Interviewer: The target is the Toxin YqcG C-terminal domain-containing protein: MECPTNGVAPTTKPKPYSNPRNRPKYAEGQVEKVWENAKQADGKVYDPNTGAELTWDPTKPRTRQWDMGHKPGKKYADLHKDYMDGKITKEEFLREYRDPNKYWPEDWLENQSHKWE

The starting nanobody, numbered sequentially along its chain, is: DVQLVESGGGLVQPGGSLRLSCAASGRTSSILIMGWFRQAPGKEREFIGAILWKKGVKYYALSEKGRFTISRDNSKNTLYLQMNSLRPEDTAVYYCAANLRGTGSYREFNYWGQGTLVTVSS

Co-folded model of the target and the binder:
């Protein structure tokens, strides 16, 4: 009986983060933890897609140094859809987005365009 | 056009150890990365870790670090997962997965084995 679902009519106030272009901020220390988690015994970090060494000067913007790549699993679009569909709460959505274990450092976008476009 | 076959699953008591193997055949010279996943009943498939095939660089899900070790033997085209201190929560079907150079993978593994069941129970 699908007619009762009309009782979930949209409100005048959308859910927080309803626009997929307005992503939450990463948690304080999350980016650094992702980098530290990826360090190998030699002290270096490697791109999982190409094997190339990544470098990071944390005193400069991370843009064009390395990307917060999502490990295999749900990507942002999938997580966001689950949130919009009511399958998870805002708190669960943010917890997943801010979980350093979901990410690994990757080569930034222009190197990646040579690999899989 | 790479085939992956897992083995080594079975019944093991809590606190025990088990070593899984994944034999690769076919276009093995093109393997870029191989990894392990698991799926417990009623749960989504979970990433365990991966290894860059040529350089041997290892990546782990943080929750598995210290108990599980990924390794490979390039001469046998075989990936291993050593699992120690097993707990009932580790009960799952374990899958081997791979990605090859030039396949256009957007950080997703395109080749999968059939899985091997690991049951941790007293």
């Amino acid at each position: 009986m699908e007619c009762p679902t009309n009782g979930v009519a949209p409100t005048t106030k959308p859910k927080p983060y309803s626009n997929p272009r307005n992503r939450p901020k990463y948690a304080e220390g999350q980016v650094e933890k992702v980098w530290e988690n990826a360090k190998q015994a030699d002290g270096k970090v490697y791109d999982p897609n190409t094997g190339a060494e990544l470098t990071w000067d944390p005193t400069k913007p991370r843009t064009r140094q390395w990307d917060m790549g999502h490990k295999p699993g749900k990507k942002y679009a999938d997580l966001h859809k689950d949130y919009m569909d009511g399958k998870i709460t805002k708190e669960e959505f943010l917890r997943e987005y801010r979980d350093p274990n979901k990410y690994w450092p990757e080569d930034w976008l222009e190197n990646q365009s040579h690999k899989w476009e | 056009d790479v085939q992956l076959v897992e083995s080594g699953g079975g019944l093991v008591q809590p606190g025990g150890s088990l070593r899984l193997s994944c034999a690769a055949s076919g276009r093995t010279s093109s393997i870029l990365i191989m990894g392990w996943f698991r799926q417990a009943p009623g749960k989504e498939r979970e990433f365990i870790g991966a290894i860059l095939w040529k350089k041997g660089v290892k990546y782990y899900a943080l929750s598995e670090k210290g108990r599980f070790t990924i390794s490979r033997d390039n001469s046998k085209n075989t990936l291993y997962l050593q699992m120690n201190s097993l707990r009932p929560e580790d009960t799952a079907v374990y899958y081997c997965a791979a990605n090859l150079r030039g396949t256009g993978s957007y950080r997703e593994f395109n080749y999968w084995g059939q899985g091997t069941l690991v049951t941790v129970s007293s």

Designer: Every structure and outcome here reflects a computed view of the interface, not a laboratory measurement.

Interviewer: Is V57->P + K58->T + S105->P in the binder predicted to impair binding?

Designer: Yes, predicted binding is impaired, so the start remains the running best. Binder V57 rests against target Q40 and Y46, and the backbone of binder K58 hydrogen-bonds to that glutamine. The variant cannot be placed reliably. Proline may distort this stretch of CDR2, but the trial doesn't separate the replacements.

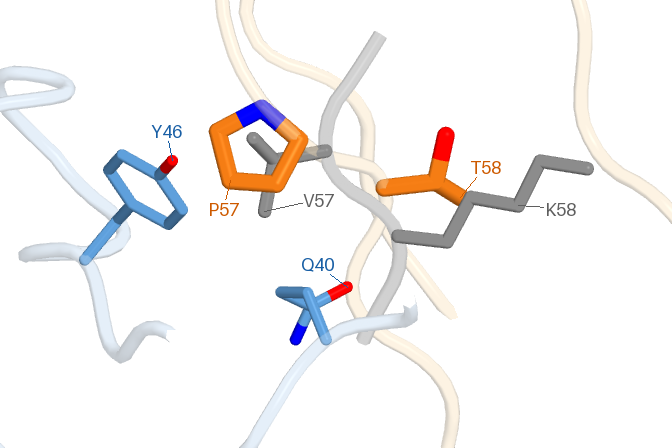
V57->P + K58->T near target Q40 and Y46, with old side chains gray, new ones orange and target residues blue. Dashes in these pictures mark polar contacts in a single prediction; the description keeps to bonds found in a majority of the models.

Interviewer: After K55->G, does modelled binding go down?

Designer: Yes, it goes down. Binder K55 lies against target G51, and with glycine no dependable pose emerges. Losing the side chain may remove that support or make CDR2 too flexible.

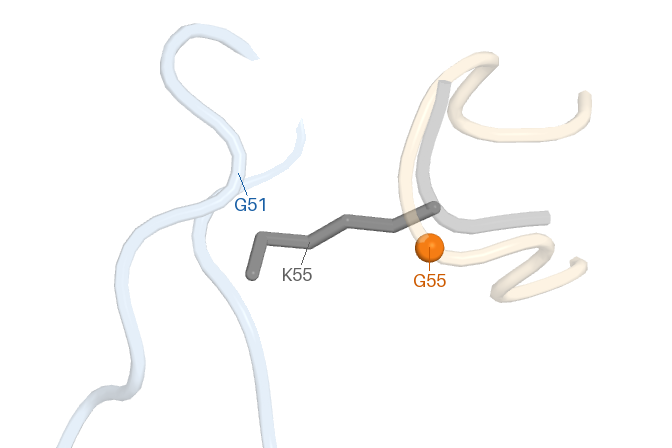
K55->G beside target G51.

Interviewer: Does I33->L + G102->N + T103->S sacrifice predicted binding strength?

Designer: No, predicted strength improves, and this becomes the running best. In CDR1, I33 only grazes target P48, whereas leucine settles against it. Binder positions 102 and 103 make no lasting contact before or after. Leucine branches farther from the backbone and may fit the proline ring better, though the gain belongs to the whole set.

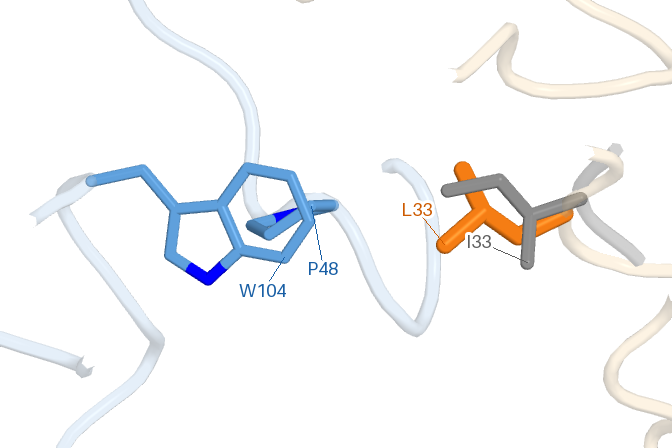
I33->L near target P48 and W104.

Interviewer: How would you classify Y59->N: expected to enhance affinity, reduce it, or be neutral?

Designer: It is expected to reduce affinity. Binder Y59 hydrogen-bonds to the backbone of target Y46 and lies against P48 and W104. Asparagine keeps only the W104 contact, probably because it is too short to span the patch.

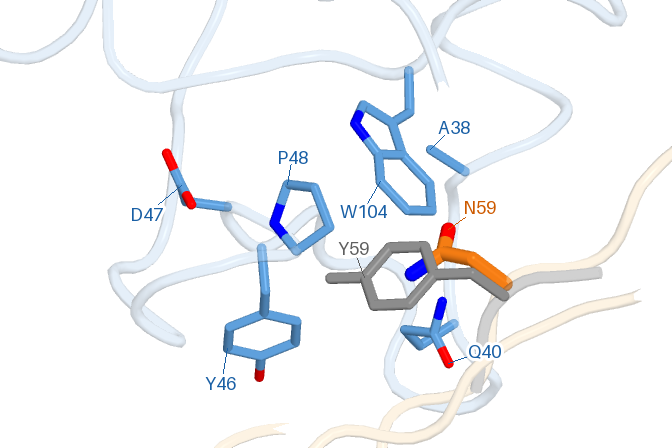
Y59->N among target Y46, P48 and W104.

Interviewer: Does Y59->I impair computed binding?

Designer: Yes, computed binding is severely impaired. No reliable pose remains to compare with tyrosine's. Isoleucine is hydrophobic but has neither a flat ring nor a hydroxyl, which suggests that greasy bulk alone cannot satisfy this site.

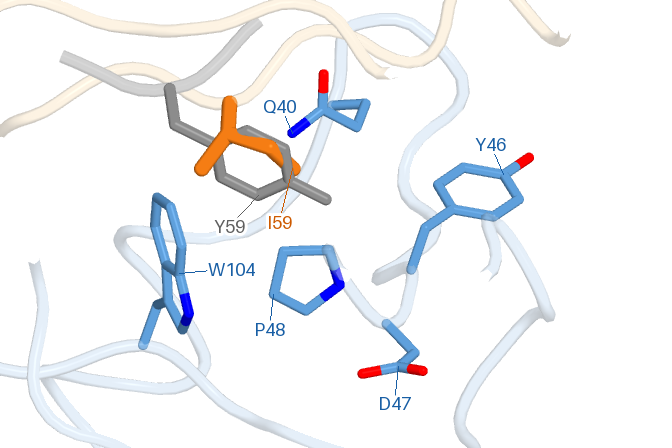
Y59->I among target Y46, P48 and W104.

Interviewer: With K55->R + K58->T + S105->P, does predicted binding drop?

Designer: No, it stays about level, and the running best is unchanged. Binder R55 keeps lysine's contact with target Y46 and hydrogen-bonds to the G51 backbone. Binder position 58 skims target Q40 either way, while P105 loses a faint contact with target K115. The last two replacements are tolerated here, which casts suspicion on V57->P in the first trial, although the background differs.

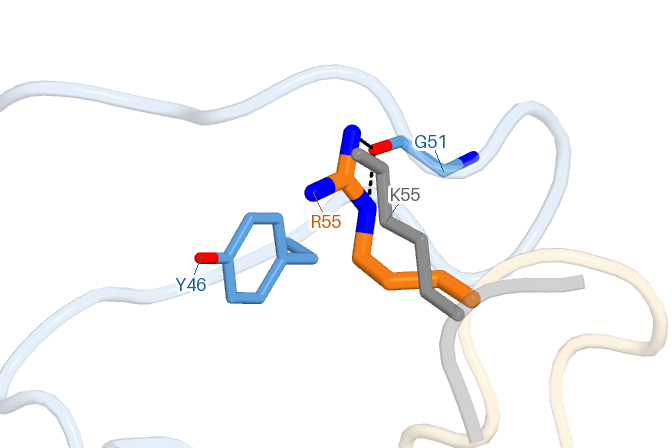
K55->R beside target Y46 and G51.

Interviewer: Does L32->T + L52->P + Y59->F cost binding strength in the predictions?

Designer: Yes, predicted strength falls sharply. Beforehand, binder L32 brushes target N49 and binder L52 leans on target P48 and G51; afterwards, the placement is uncertain. Phenylalanine lacks the hydroxyl for bonding to the target's Y46 backbone, and proline may bend CDR2, but neither can be singled out.

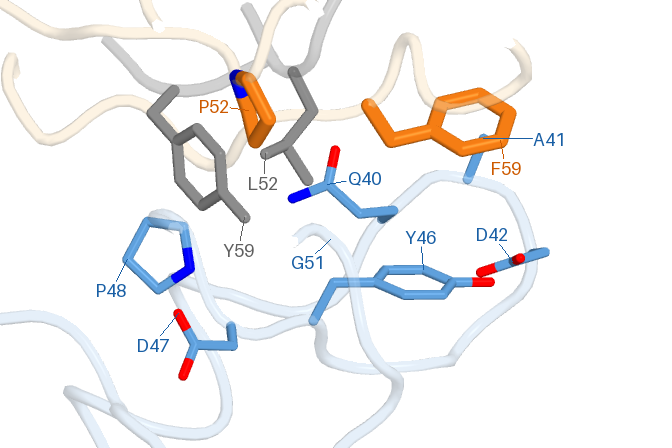
L52->P + Y59->F near target Y46, P48 and G51.

Interviewer: Is L52->N predicted to be affinity-enhancing, affinity-reducing or neutral?

Designer: Strongly affinity-enhancing in the prediction, and it becomes the running best. Where leucine simply rests on target P48 and G51, asparagine hydrogen-bonds to the backbone of P48 and N49. CDR3 gains hydrogen bonds too, from Y106 to the target's E110 backbone and from R107 to target N111. The small amide appears to satisfy the loop's exposed backbone groups, perhaps seating the whole binder better.

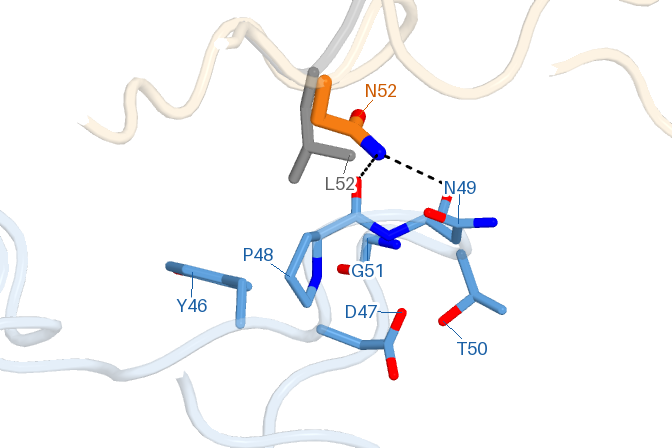
L52->N beside target P48, N49 and G51.

Interviewer: On that design, does K55->R alone impair modelled binding?

Designer: No, modelled binding is left about the same, and lysine stays. Arginine trades simple contact with target G51 for a hydrogen bond to its backbone and a contact with Y46. An added hydrogen bond need not pay off, possibly because it displaces bonds to water.

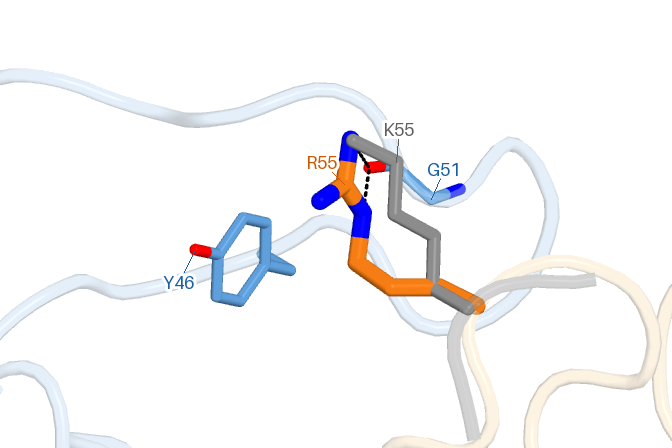
K55->R near target Y46 and G51.

Interviewer: After L32->F + Y59->F + R107->K, does expected binding go down?

Designer: Yes, it is expected to fall steeply. In the running best, binder R107 forms salt bridges with target D47 and E106 and a hydrogen bond with N111. Lysine keeps the charge but lacks arginine's broad bonding group. Binder position 59 also loses its hydroxyl, and 32 grows bulkier beside target N49. Without a trustworthy pose, any of these could contribute.

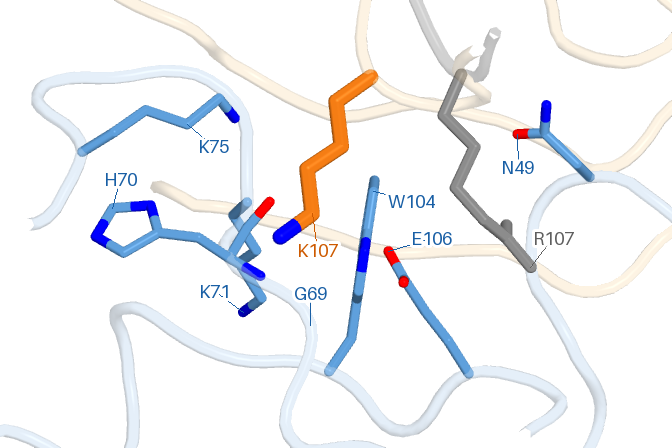
R107->K, laid onto the earlier design's pose, near target N49, W104 and E106.

Interviewer: Does L32->G + V57->L + N99->A sacrifice computed strength?

Designer: Yes, computed strength is lower. Binder G32 only grazes target N49, where leucine sat snugly, while L57 and A99 keep their predecessors' contacts. Binder Y106 loses its hydrogen bonds to target E110 and N111. New contacts from binder L33, K55 and K58 apparently don't compensate.

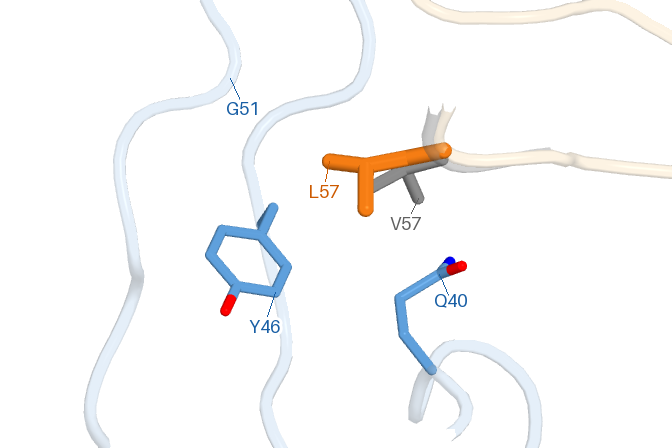
V57->L near target Q40, Y46 and G51.

Interviewer: How do the predictions classify Y59->W + Y106->R + F109->I?

Designer: They class it as greatly affinity-reducing. Besides altering binder Y59, it removes the Y106 ring from target E110, N111 and H114, and the binder's F109 ring from target P72. No convincing pose results. Reshaping several aromatic contacts at once may be too much, but their shares are unknown.

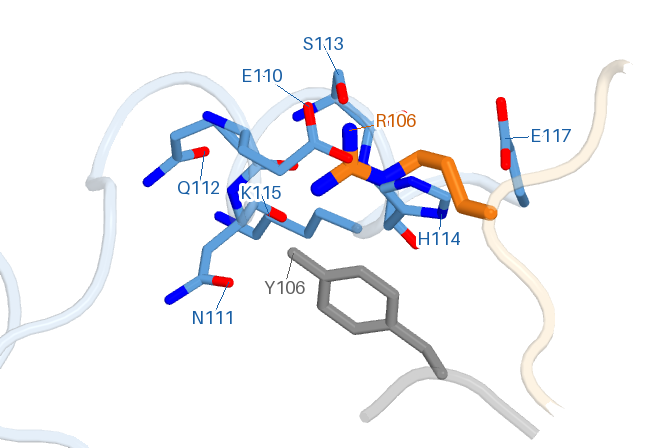
Y106->R, laid onto the earlier design's pose, near target E110, N111 and H114.

Interviewer: Is R107->Q expected to impair binding?

Designer: Yes, predicted binding is impaired. Neutral glutamine cannot form the salt bridges to target D47 and E106, and only skims N49, E106 and N111. Binder N99 and Y106 pick up contacts with target N49, yet this acidic patch seems to want arginine's charge and reach.

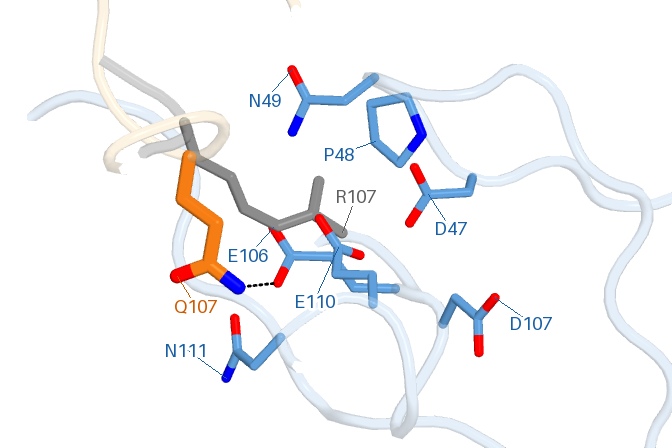
R107->Q among target D47, N49, E106 and N111.

Interviewer: With L32->V + N52->L + R107->H, does modelled binding decline?

Designer: Yes, it declines, and the modelled pose shifts. Binder V32 meets target T50 instead of N49, binder L52 gives up asparagine's hydrogen bonds, and H107 finds no stable partner. That agrees with the single replacements at 52 and 107, which favor asparagine and arginine.

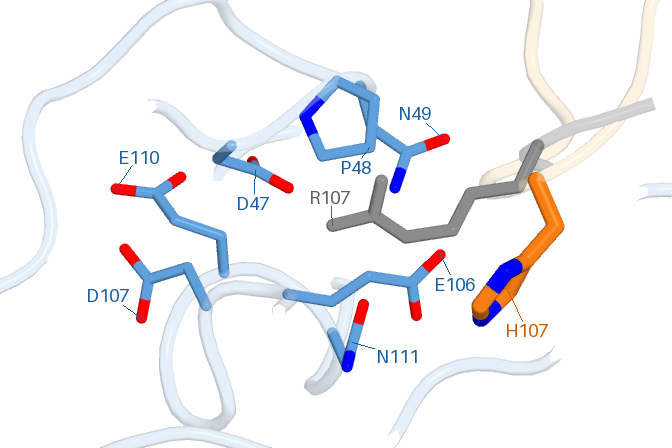
R107->H among target D47, E106 and N111.

Interviewer: Does V57->Y sacrifice predicted strength?

Designer: No, predicted strength improves, making this the running best. Tyrosine keeps valine's contacts with target Q40 and Y46 and extends to G51, which binder K55 now leaves. Binder L33 gains contact with target N49 and W104, and the binder's K58 backbone bonds to target Q40. The broad ring probably covers this surface more fully.

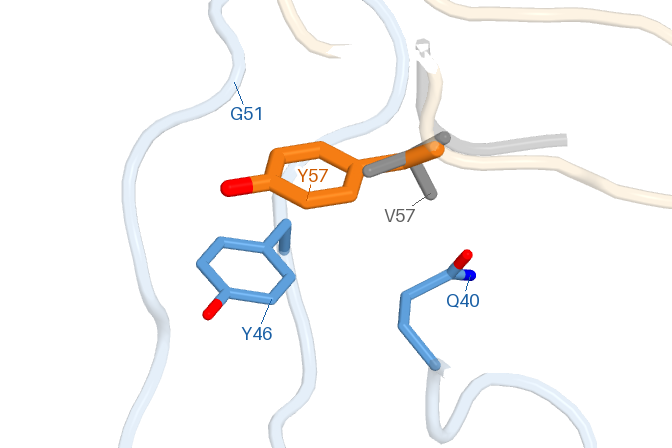
V57->Y beside target Q40, Y46 and G51.

Interviewer: For modelled affinity, is L32->D + Y106->R + E108->Y enhancing, reducing or neutral?

Designer: It reduces modelled affinity. Binder D32 still meets target N49, but R106 leaves target E110 and N111, bonding instead to H114 and E117. At binder 108, the salt bridge to target K75 gives way to contacts with N49, W104 and E106. Binder R107 loses its salt bridges, so the new tyrosine may be competing for its site.

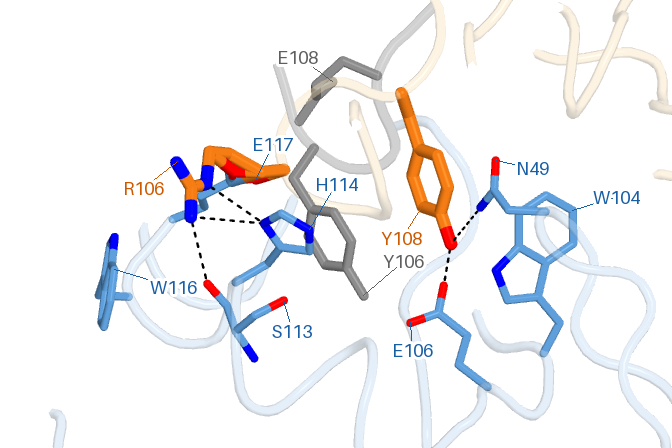
Y106->R + E108->Y near target N49, E106, H114 and E117.

Interviewer: Does L32->Q impair predicted binding?

Designer: No, predicted binding is essentially unchanged, and the running best keeps leucine. Glutamine also rests on target N49, and binder R107 gains a hydrogen bond to that residue. The position seems to accept a polar side chain of similar size.

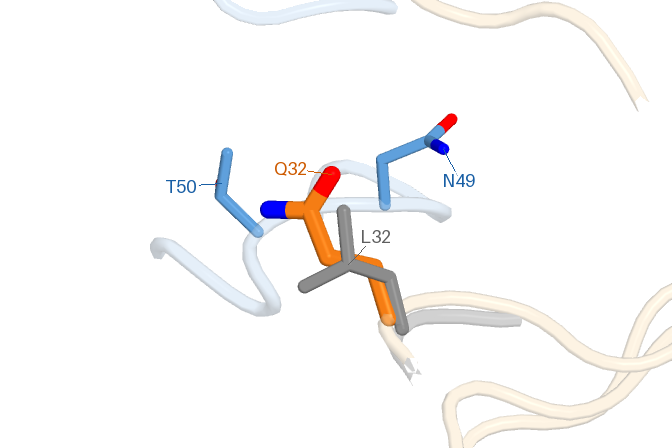
L32->Q beside target N49 and T50.

Interviewer: After Y57->L + N99->K + N102->G, does computed binding go down?

Designer: Yes, it goes down. Binder L57 falls short of target G51, which binder K55 takes up again, and L33 loses its hold on target P48, N49 and W104. Binder K99 preserves the hydrogen bond to target N49, and 102 stays unengaged. Losing the ring is a plausible cause, though it isn't isolated here.

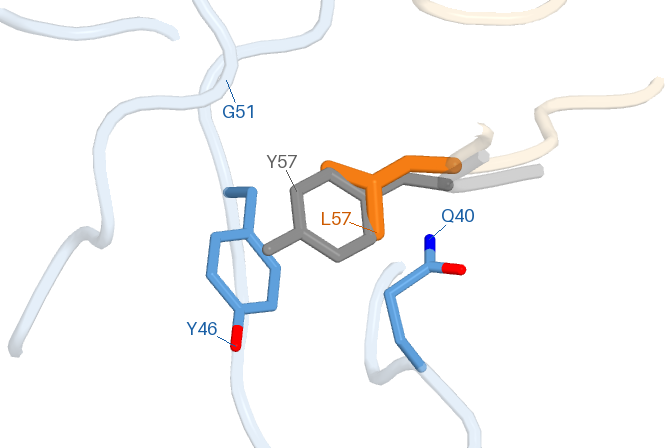
Y57->L near target Q40, Y46 and G51.

Interviewer: Does L32->T + L33->H + Y57->K give up expected strength?

Designer: Yes, expected strength drops a great deal. The variant has no dependable placement. Histidine and lysine may be poor substitutes for binder L33 against target P48 and W104 and binder Y57 against target Y46, but that is inferred from the old contacts.

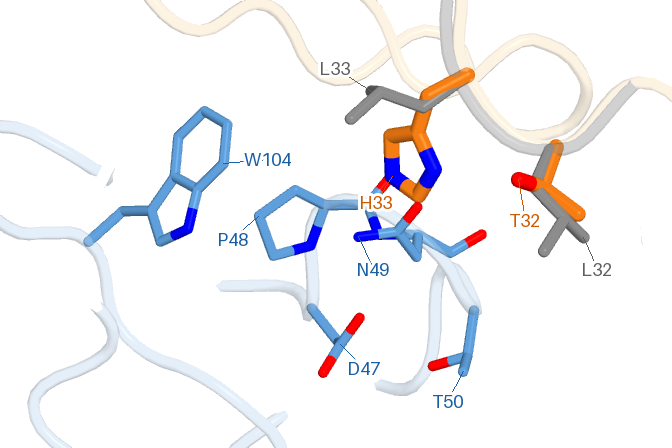
L33->H + L32->T, laid onto the earlier design's pose, near target P48, N49 and W104.

Interviewer: Which design comes out best overall?

Designer: The one carrying I33->L + N-terminal-to-C-terminal companions L52->N + V57->Y + G102->N + T103->S. It is predicted to bind far better than the start, with a confidently modelled interface. Its sequence is: DVQLVESGGGLVQPGGSLRLSCAASGRTSSILLMGWFRQAPGKEREFIGAINWKKGYKYYALSEKGRFTISRDNSKNTLYLQMNSLRPEDTAVYYCAANLRNSGSYREFNYWGQGTLVTVSS

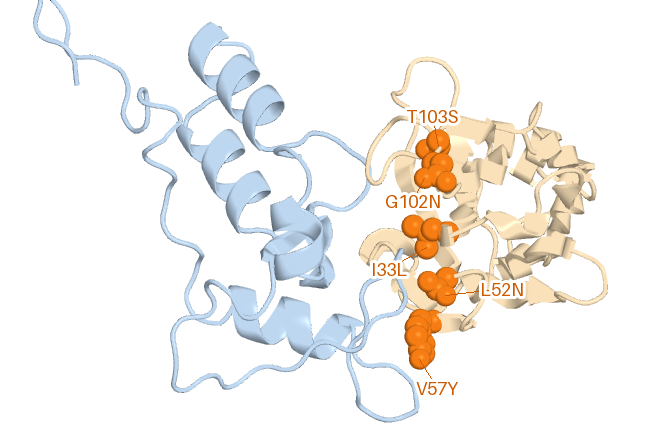
The final complex, with the target pale blue, the binder pale orange and side chains that differ from the start as orange spheres.

Interviewer: What does this target want from a binder?

Designer: The predictions favor a close fit around the target's loop from Y46 to G51. On the binder, that means asparagine at 52 to bond with the loop's backbone, tyrosine at 57 for broad coverage, and tyrosine at 59 for both packing and a hydrogen bond. Leucine at 33 probably helps, though it never changes alone.

In CDR3, they favor arginine at 107, facing target D47 and E106. Binder Y106 against target E110 and N111, and binder E108 paired with target K75, look worth keeping on the evidence of combined replacements. Binder F37, F47 and F109 surround target P72, although their individual worth is untested.

There is some latitude for glutamine at binder 32 and arginine at 55. The predictions argue against glycine at 55, replacing Y59 or removing the charge at 107, and more tentatively against prolines in CDR2 or a bulky residue at 108 that may displace R107.